Edits to a minibinder against a Fomitopsidaceae USP domain-containing protein

The target was a USP domain-containing protein from Fomitopsidaceae, possibly a single domain of it: MAFNVYQADNTKLGKNITVPTSQGQVDYQLVGVIYYGGHHFTCRIITPDGHIWMNDGRTMGGKCEYDGKVKVSEIDRLKSLGSRNMTVAVYLRVL

The starting binder was: MRYIIFVISNRKIPFDPDSIEELVEQVRYFVQHLDEIPDSEIREDLEFQLKIIMKLIEKFYPR

The predicted pose of the binder on its target:
């Protein structure tokens, strides 16, 4: 199931999303973000321990740089990475 | 339904792709139809970044 991120933009990007189903609520957690700007894409991933890692495939290949830990007060910083803005958000079902 | 994927254009992406390649193709399609990615270099850059992020996600969140 996919949700419309109305520019995720300033009010709806959350660390978690809860989706109602006929069998109850199902939780999803943010695990990845793709950014675009200057004709180039970069990304962040959030690992299970809550840490954030950045990757720029052009300059880093598959290697990542540490980018801090996810905190509720800091979720808005995931809306951009430098001059690049979020264009894709990936949520994974929490089991 | 393992994933939910949002794309900024207010378009939804089917959330249960059979493969990373299918996911990449669907995201590429939506981005290209925004008339903001005119050439193959930018499209290849998106595909590369999408493949990397999904490989990393699957590595840290195995089935």
């Amino acid at each position: 199931m996919a949700f419309n991120v109305y520019q995720a933009d300033n009010t709806k990007l959350g660390k978690n999303i809860t989706v109602p189903t006929s069998q109850g609520q199902v939780d999803y957690q943010l695990v990845g973000v793709i950014y675009y700007g200057g004709h180039h894409f970069t990304c962040r991933i959030i690992t299970p321990d809550g840490h954030i890692w950045m990757n720029d495939g052009r300059t880093m290949g598959g290697k990542c740089e540490y980018d801090g830990k996810v905190k509720v007060s800091e979720i808005d910083r995931l809306k951009s990475l430098g001059s690049r803005n979020m264009t894709v958000a990936v949520y994974l079902r929490v089991l | 339904m393992r994933y939910i994927i949002f794309v900024i254009s207010n378009r939804k992406i089917p959330f249960d792709p059979d493969s990373i390649e299918e996911l990449v193709e669907q995201v590429r399609y939506f981005v290209q139809h925004l008339d903001e990615i005119p050439d193959s270099e930018i499209r290849e850059d998106l595909e590369f970044q999408l493949k990397i992020i999904m490989k990393l996600i699957e590595k840290f969140y195995p089935r």

All structures were computer-generated, and effects on binding were predicted from them rather than measured.

Trial 1 changed binder isoleucine 8 to arginine and aspartate 45 to glutamate, which was predicted to be neutral. Arg8 kept the backbone pairing with target Thr87. The longer Glu45 retained target His40 and Phe41 and reached a salt bridge with Arg58, but the binder shifted and lost other contacts. Neither edit was kept.

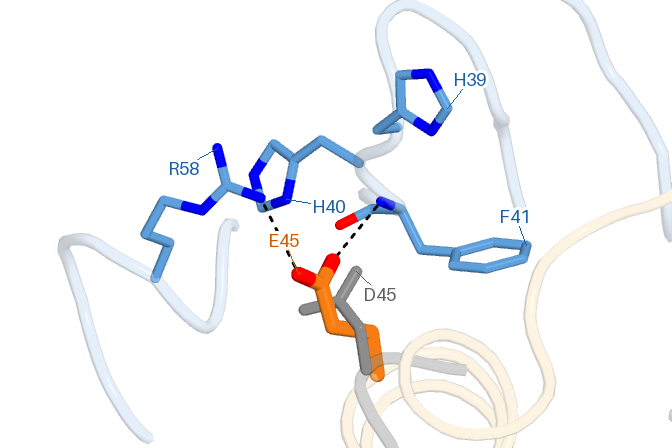
Binder aspartate 45 (old side chain, gray) to glutamate (new, orange), with target His39, His40, Phe41 and Arg58 (blue). These views use one predicted model apiece and draw its polar contacts as dashes; the text counts only contacts that most of the models share.

In trial 2, isoleucine 4 to leucine and phenylalanine 60 to proline were expected to reduce affinity. Leu4 preserved the strand contacts, whereas Pro60 gave up the ring's packing against target Ile45, Thr47 and Pro48. Proline also tends to disrupt helices, making this edit in the binder's second helix the likelier cause.

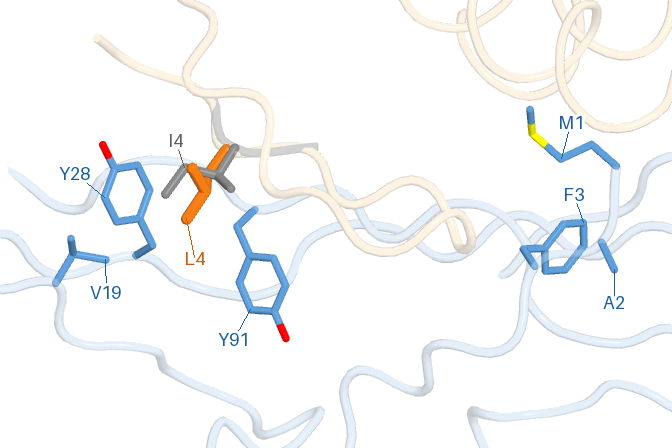
Binder isoleucine 4 to leucine, with target Phe3, Tyr28 and Tyr91.

Trial 3 combined lysine 12 to valine, isoleucine 57 to phenylalanine and tyrosine 61 to glycine, and the variant was predicted to bind more weakly. Val12 exchanged target Ala2 for Val5. Phe57 took over the surface vacated by Tyr61, comprising target Val31, Thr47, Pro48 and Leu92. It could not replace the tyrosine's hydrogen bonds to the target backbone at Ile46 and Thr47, which may explain the decline.

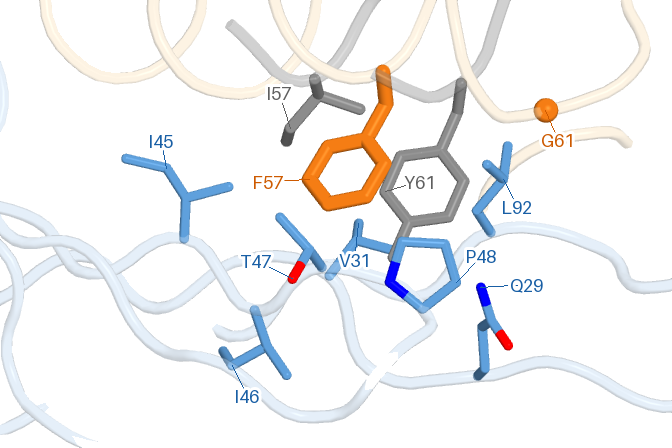
Binder isoleucine 57 to phenylalanine and tyrosine 61 to glycine, with target Val31, Ile46, Thr47, Pro48 and Leu92.

Methionine 1 to phenylalanine, phenylalanine 6 to valine and isoleucine 8 to glutamine left predicted affinity about the same in trial 4. Val6 no longer reached target Phe3, Val5 or Ile17, and Gln8 lost packing against target Thr87. All three positions kept their backbone hydrogen bonds, suggesting that the main chain mattered more here than the side chains. The starting design was retained.

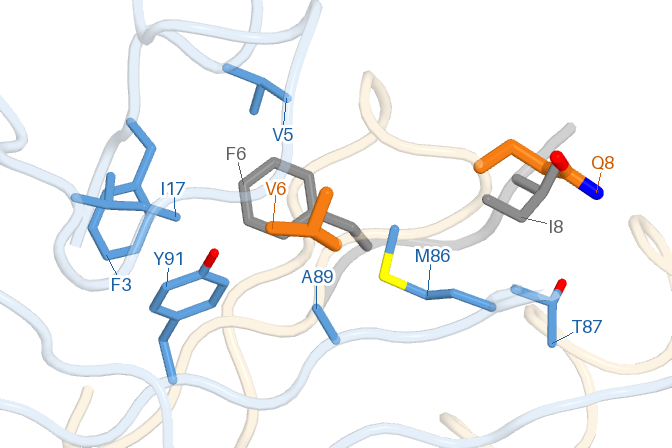
Binder phenylalanine 6 to valine and isoleucine 8 to glutamine, with target Phe3, Val5, Thr87 and Tyr91.

With aspartate 45 to tyrosine and glutamine 49 to asparagine, the trial 5 variant was expected to be a far weaker binder. It could not be placed reliably on the target. Asp45 had hydrogen-bonded to target His40 and Phe41, and Gln49 to target Asn55 and Gly57. A bulky ring and a shorter amide probably could not sustain that network, although their effects were not separated.

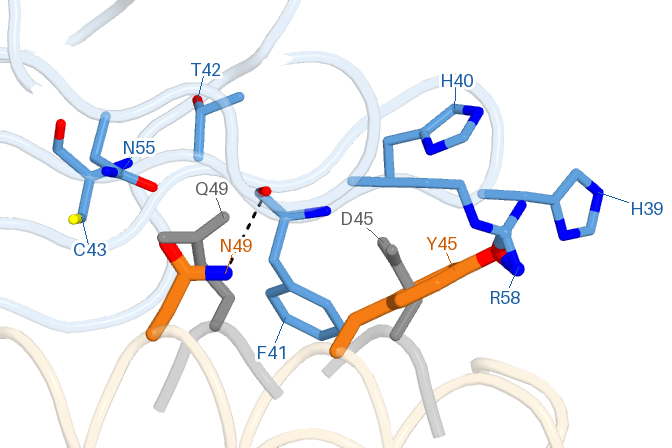
Binder aspartate 45 to tyrosine and glutamine 49 to asparagine, with target His40, Phe41, Cys43 and Asn55.

Trial 6 introduced phenylalanine 6 to leucine, isoleucine 52 to serine and tyrosine 61 to lysine, a set predicted to be strongly deleterious. No dependable binding geometry emerged. Position 6 had already tolerated a smaller residue, and Ile52 had only grazed the target. Replacing the well-packed Tyr61 with a charged chain was therefore a plausible, though unproven, cause.

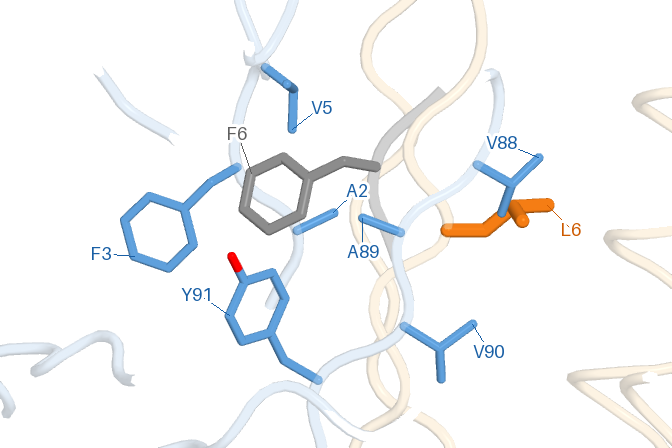
Binder phenylalanine 6 to leucine, superposed on the earlier design's pose, with target Phe3, Val5, Ala89 and Tyr91.

In trial 7, tyrosine 3 to phenylalanine and isoleucine 42 to threonine were expected to have little effect on affinity. Phe3 of the binder added contacts with target Met1, Phe3 and Asn4, while binder Thr42 met target Phe41 instead of Tyr36 and His39. Losses along the second helix may have offset the gains, and the starting sequence remained the best design so far.

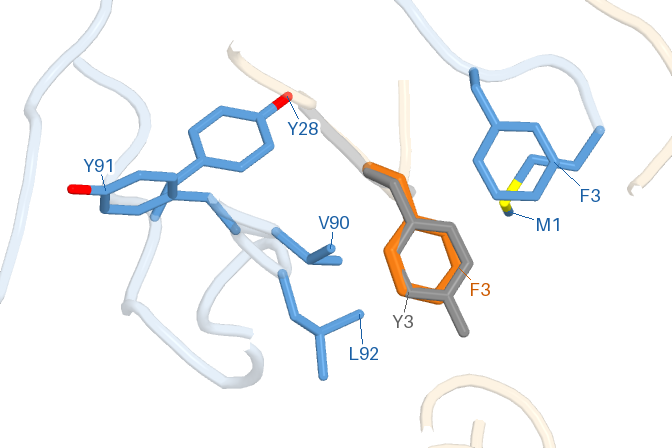
Binder tyrosine 3 to phenylalanine, with target Met1, Phe3, Val90 and Leu92.

Trial 8 changed arginine 2 to proline, lysine 12 to glycine and isoleucine 52 to lysine, and the variant was predicted to bind more tightly. Pro2, which has no backbone hydrogen to donate, left target Arg93 for Met1, Phe3 and Tyr28, and the strand pairing slid by one residue. Gly12 made little contact. Where isoleucine had scarcely reached, Lys52 lay against target Asn55, Gly62 and Cys64 and hydrogen-bonded to the Gly62 backbone. Either region could have supplied the gain, and all three edits were carried forward.

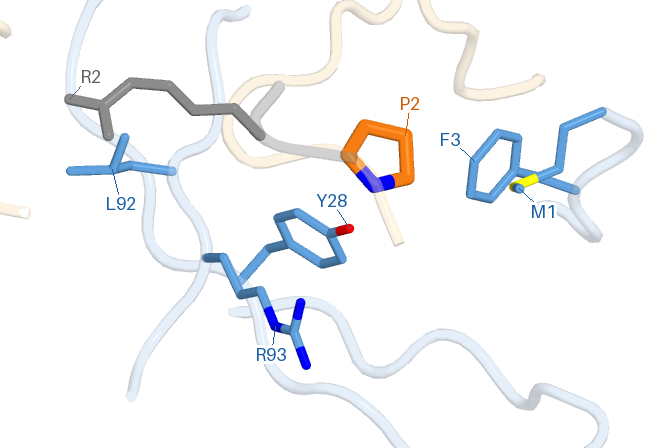
Binder arginine 2 to proline, with target Met1, Phe3, Tyr28 and Arg93.

Aspartate 45 to lysine, leucine 46 to proline and lysine 52 to isoleucine were predicted to be deleterious in trial 9. Lys45 lost the hydrogen bonds to target His40 and Phe41, and Ile52 lost the one to target Gly62. Pro46 no longer touched target Ile34 and may have distorted the helix. Any of these could have contributed.

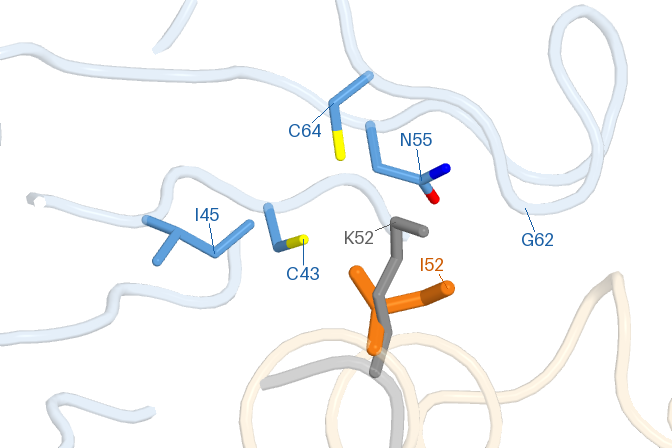
Binder lysine 52 to isoleucine, with target Asn55, Gly62 and Cys64.

Trial 10 tested valine 7 to leucine, leucine 46 to glutamate and tyrosine 61 to asparagine, which were expected to reduce affinity sharply. The modelled complex was too uncertain to assign contacts. Glu46 placed a charge where leucine had met the hydrophobic target Ile34 and Phe41, and Asn61 was probably too small to span target Val31, Pro48 and Leu92. A contribution from Leu7 could not be excluded.

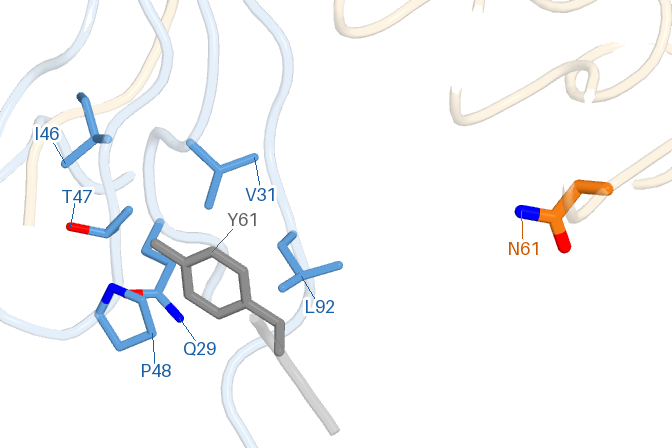
Binder tyrosine 61 to asparagine, superposed on the earlier design's pose, with target Val31, Ile46, Pro48 and Leu92.

In trial 11, phenylalanine 6 to tyrosine and leucine 56 to phenylalanine gave what was expected to be a weaker binder. Position 6 moved from target Val88 and Val90 to Asn4 and Tyr91, perhaps because the hydroxyl suited the valines poorly. Phe56 extended beyond target Ile45 to Ile46 and Thr47, but the binder shifted and its Met1 lost packing. The wider contact evidently did not compensate.

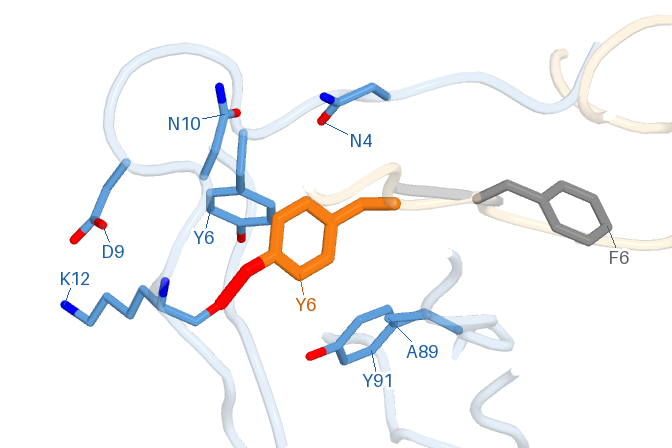
Binder phenylalanine 6 to tyrosine, with target Asn4, Tyr6, Ala89 and Tyr91.

The trial 12 variant carried tyrosine 3 to tryptophan, isoleucine 5 to phenylalanine and valine 27 to methionine, and was predicted to bind far more weakly. Trp3 and Phe5 lost their backbone pairing with target Arg93 and Tyr91, respectively, and Met27 lost target Phe41 and Val88. All three side chains were larger, so crowding may have displaced the binder.

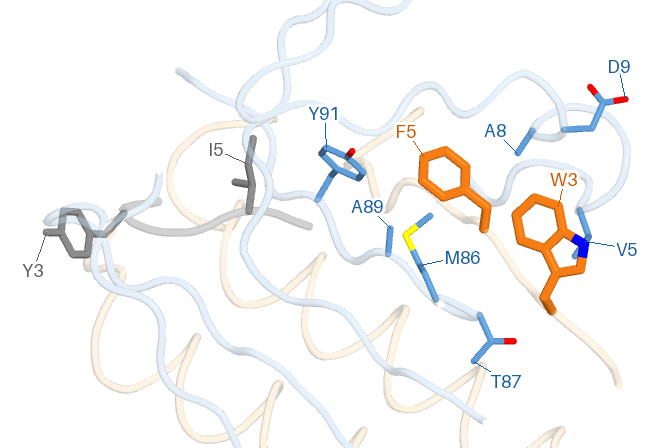
Binder tyrosine 3 to tryptophan and isoleucine 5 to phenylalanine, with the old binder superposed on the new pose, near target Val5, Thr87, Ala89 and Tyr91.

Trial 13 combined methionine 1 to asparagine, serine 9 to isoleucine and aspartate 35 to tyrosine, which were expected to enhance affinity greatly. Asn1 gave up the methionine's contacts around target Phe3 and Val19. Position 9 moved from target Met86 and Thr87 to pair with Tyr91 and Arg93 and rest against Leu92, while binder Tyr35 gained contact with target Thr87.

The strand appeared to have reversed direction, and it now also paired with the target's N-terminal segment as far as Asn10. Removing a hydrophobic anchor at one end and adding a strand-favoring one at the other may have encouraged this, but no edit was tested alone. This variant became the best design so far.

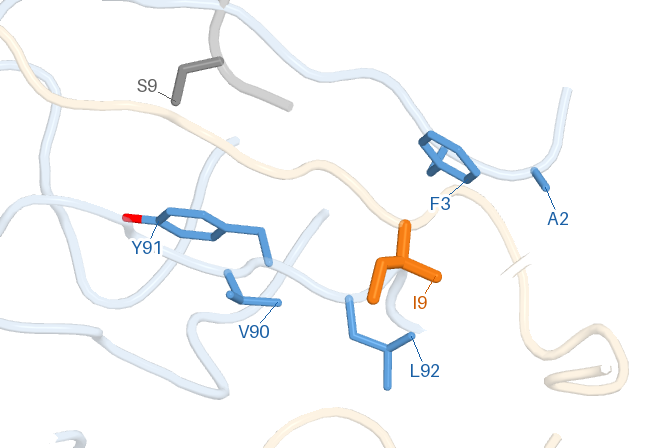
Binder serine 9 to isoleucine, with the old binder superposed on the new pose, near target Val90, Tyr91 and Leu92.

Isoleucine 5 to leucine, leucine 46 to arginine and leucine 56 to arginine were predicted to be highly deleterious in trial 14. The binder's position could not be established. The two original leucines had covered target Ile34, Phe41 and Ile45, a nonpolar surface probably ill suited to arginine. Leu5 may also have disturbed the pairing with target Thr87 and Ala89.

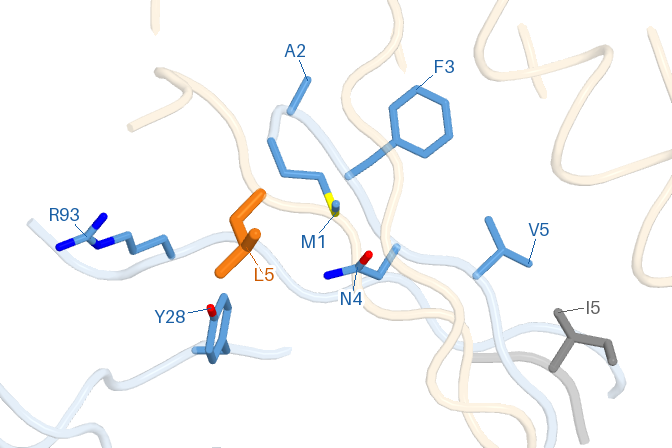
Binder isoleucine 5 to leucine, superposed on the earlier design's pose, with target Phe3, Asn4, Val5 and Tyr28.

Trial 15 changed phenylalanine 6 to tyrosine, leucine 23 to alanine and phenylalanine 60 to proline, and much weaker binding was predicted. No trustworthy complex resulted. Phe6 had sat among target Tyr6, Ile17 and Tyr91, Leu23 against target Phe3, and Phe60 against target Thr47 and Pro48. Both phenylalanine edits had appeared in earlier unfavorable variants, always with other changes, so their shares remained unresolved.

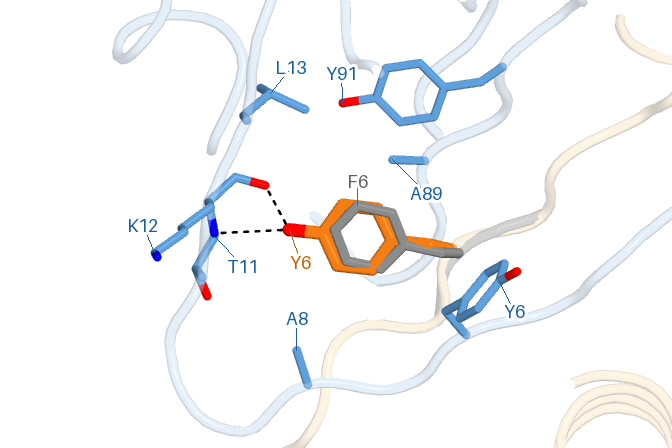
Binder phenylalanine 6 to tyrosine, with target Tyr6, Ala8, Lys12 and Tyr91.

In trial 16, valine 7 to lysine and arginine 11 to isoleucine were expected to cause a large loss of affinity. Lys7 lost the packing against target Val90 and the backbone pairing with Tyr91, and the strand moved back toward its earlier arrangement. Position 11 made little contact before or after, so the charge at position 7 was the likelier cause.

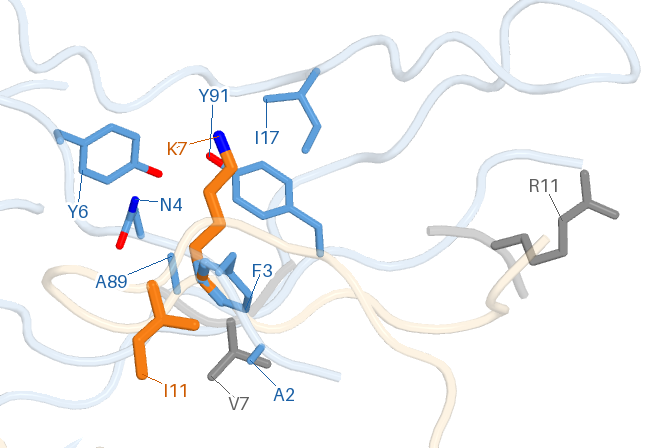
Binder valine 7 to lysine and arginine 11 to isoleucine, with the old binder superposed on the new pose, near target Ala2, Ala89 and Tyr91.

Trial 17 introduced asparagine 10 to glutamate and lysine 52 to tyrosine, and the variant was predicted to bind more tightly. Glu10 kept the hydrogen bonds to target Ala2 and Tyr28, packed against both and added a salt bridge with target Arg93. Tyr52 preserved the hydrogen bond to target Gly62 while reaching target Cys43 and Ile45. Each edit added contacts while retaining its old ones, so either may have helped, and both were kept.

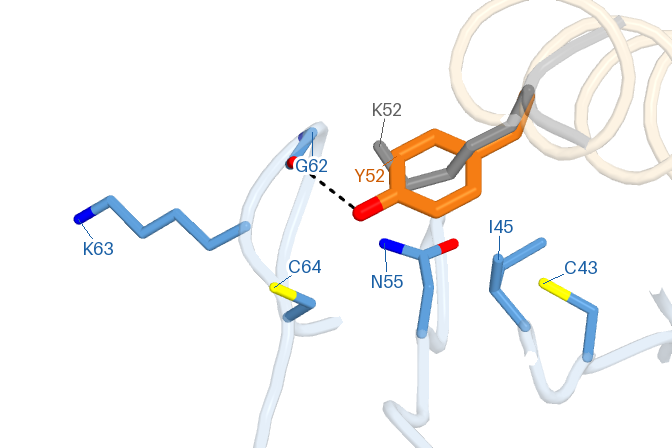
Binder lysine 52 to tyrosine, with target Cys43, Ile45, Asn55 and Gly62.

The best design overall, built through trials 8, 13 and 17, was predicted to bind far more tightly than the start: NPYIIFVIIERGIPFDPDSIEELVEQVRYFVQHLYEIPDSEIREDLEFQLKYIMKLIEKFYPR

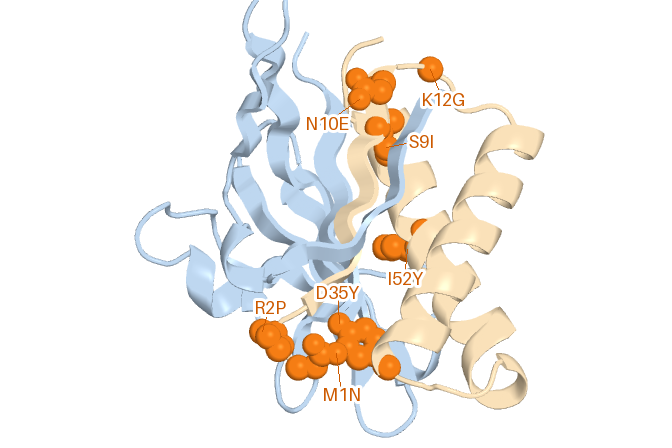
The final complex, with the target in pale blue, the binder in pale orange and side chains that differ from the start as orange spheres.

The predictions favored a binder strand paired on one side with target Ala2 to Asn10 and on the other with target Thr87 to Arg93. In that arrangement, the favored binder residues were branched and hydrophobic at Ile5, Val7 and Ile9, facing target Val88, Val90 and Leu92, with a nonpolar ring at Phe6 and an acid at Glu10 near target Arg93. In the first helix, Leu23, Val27 and Tyr35 supplied further packing.

Along and just beyond the second helix, the predictions favored polar Asp45 and Gln49 for hydrogen bonds to target His40 and Asn55, with glutamate apparently tolerated at position 45 of the binder. Aliphatic Leu46, Ile53 and Leu56 covered target Ile34, Phe41 and Ile45. Aromatic Tyr52, Phe60 and Tyr61 completed the binder's surface, with both tyrosines also bonding to the target backbone. Since edits always came in groups, these preferences were inferred. The disfavored variants put proline in the second helix, placed charges against hydrophobic patches, enlarged several closely packed side chains at once, disrupted the Asp45 and Gln49 pair or removed Tyr61.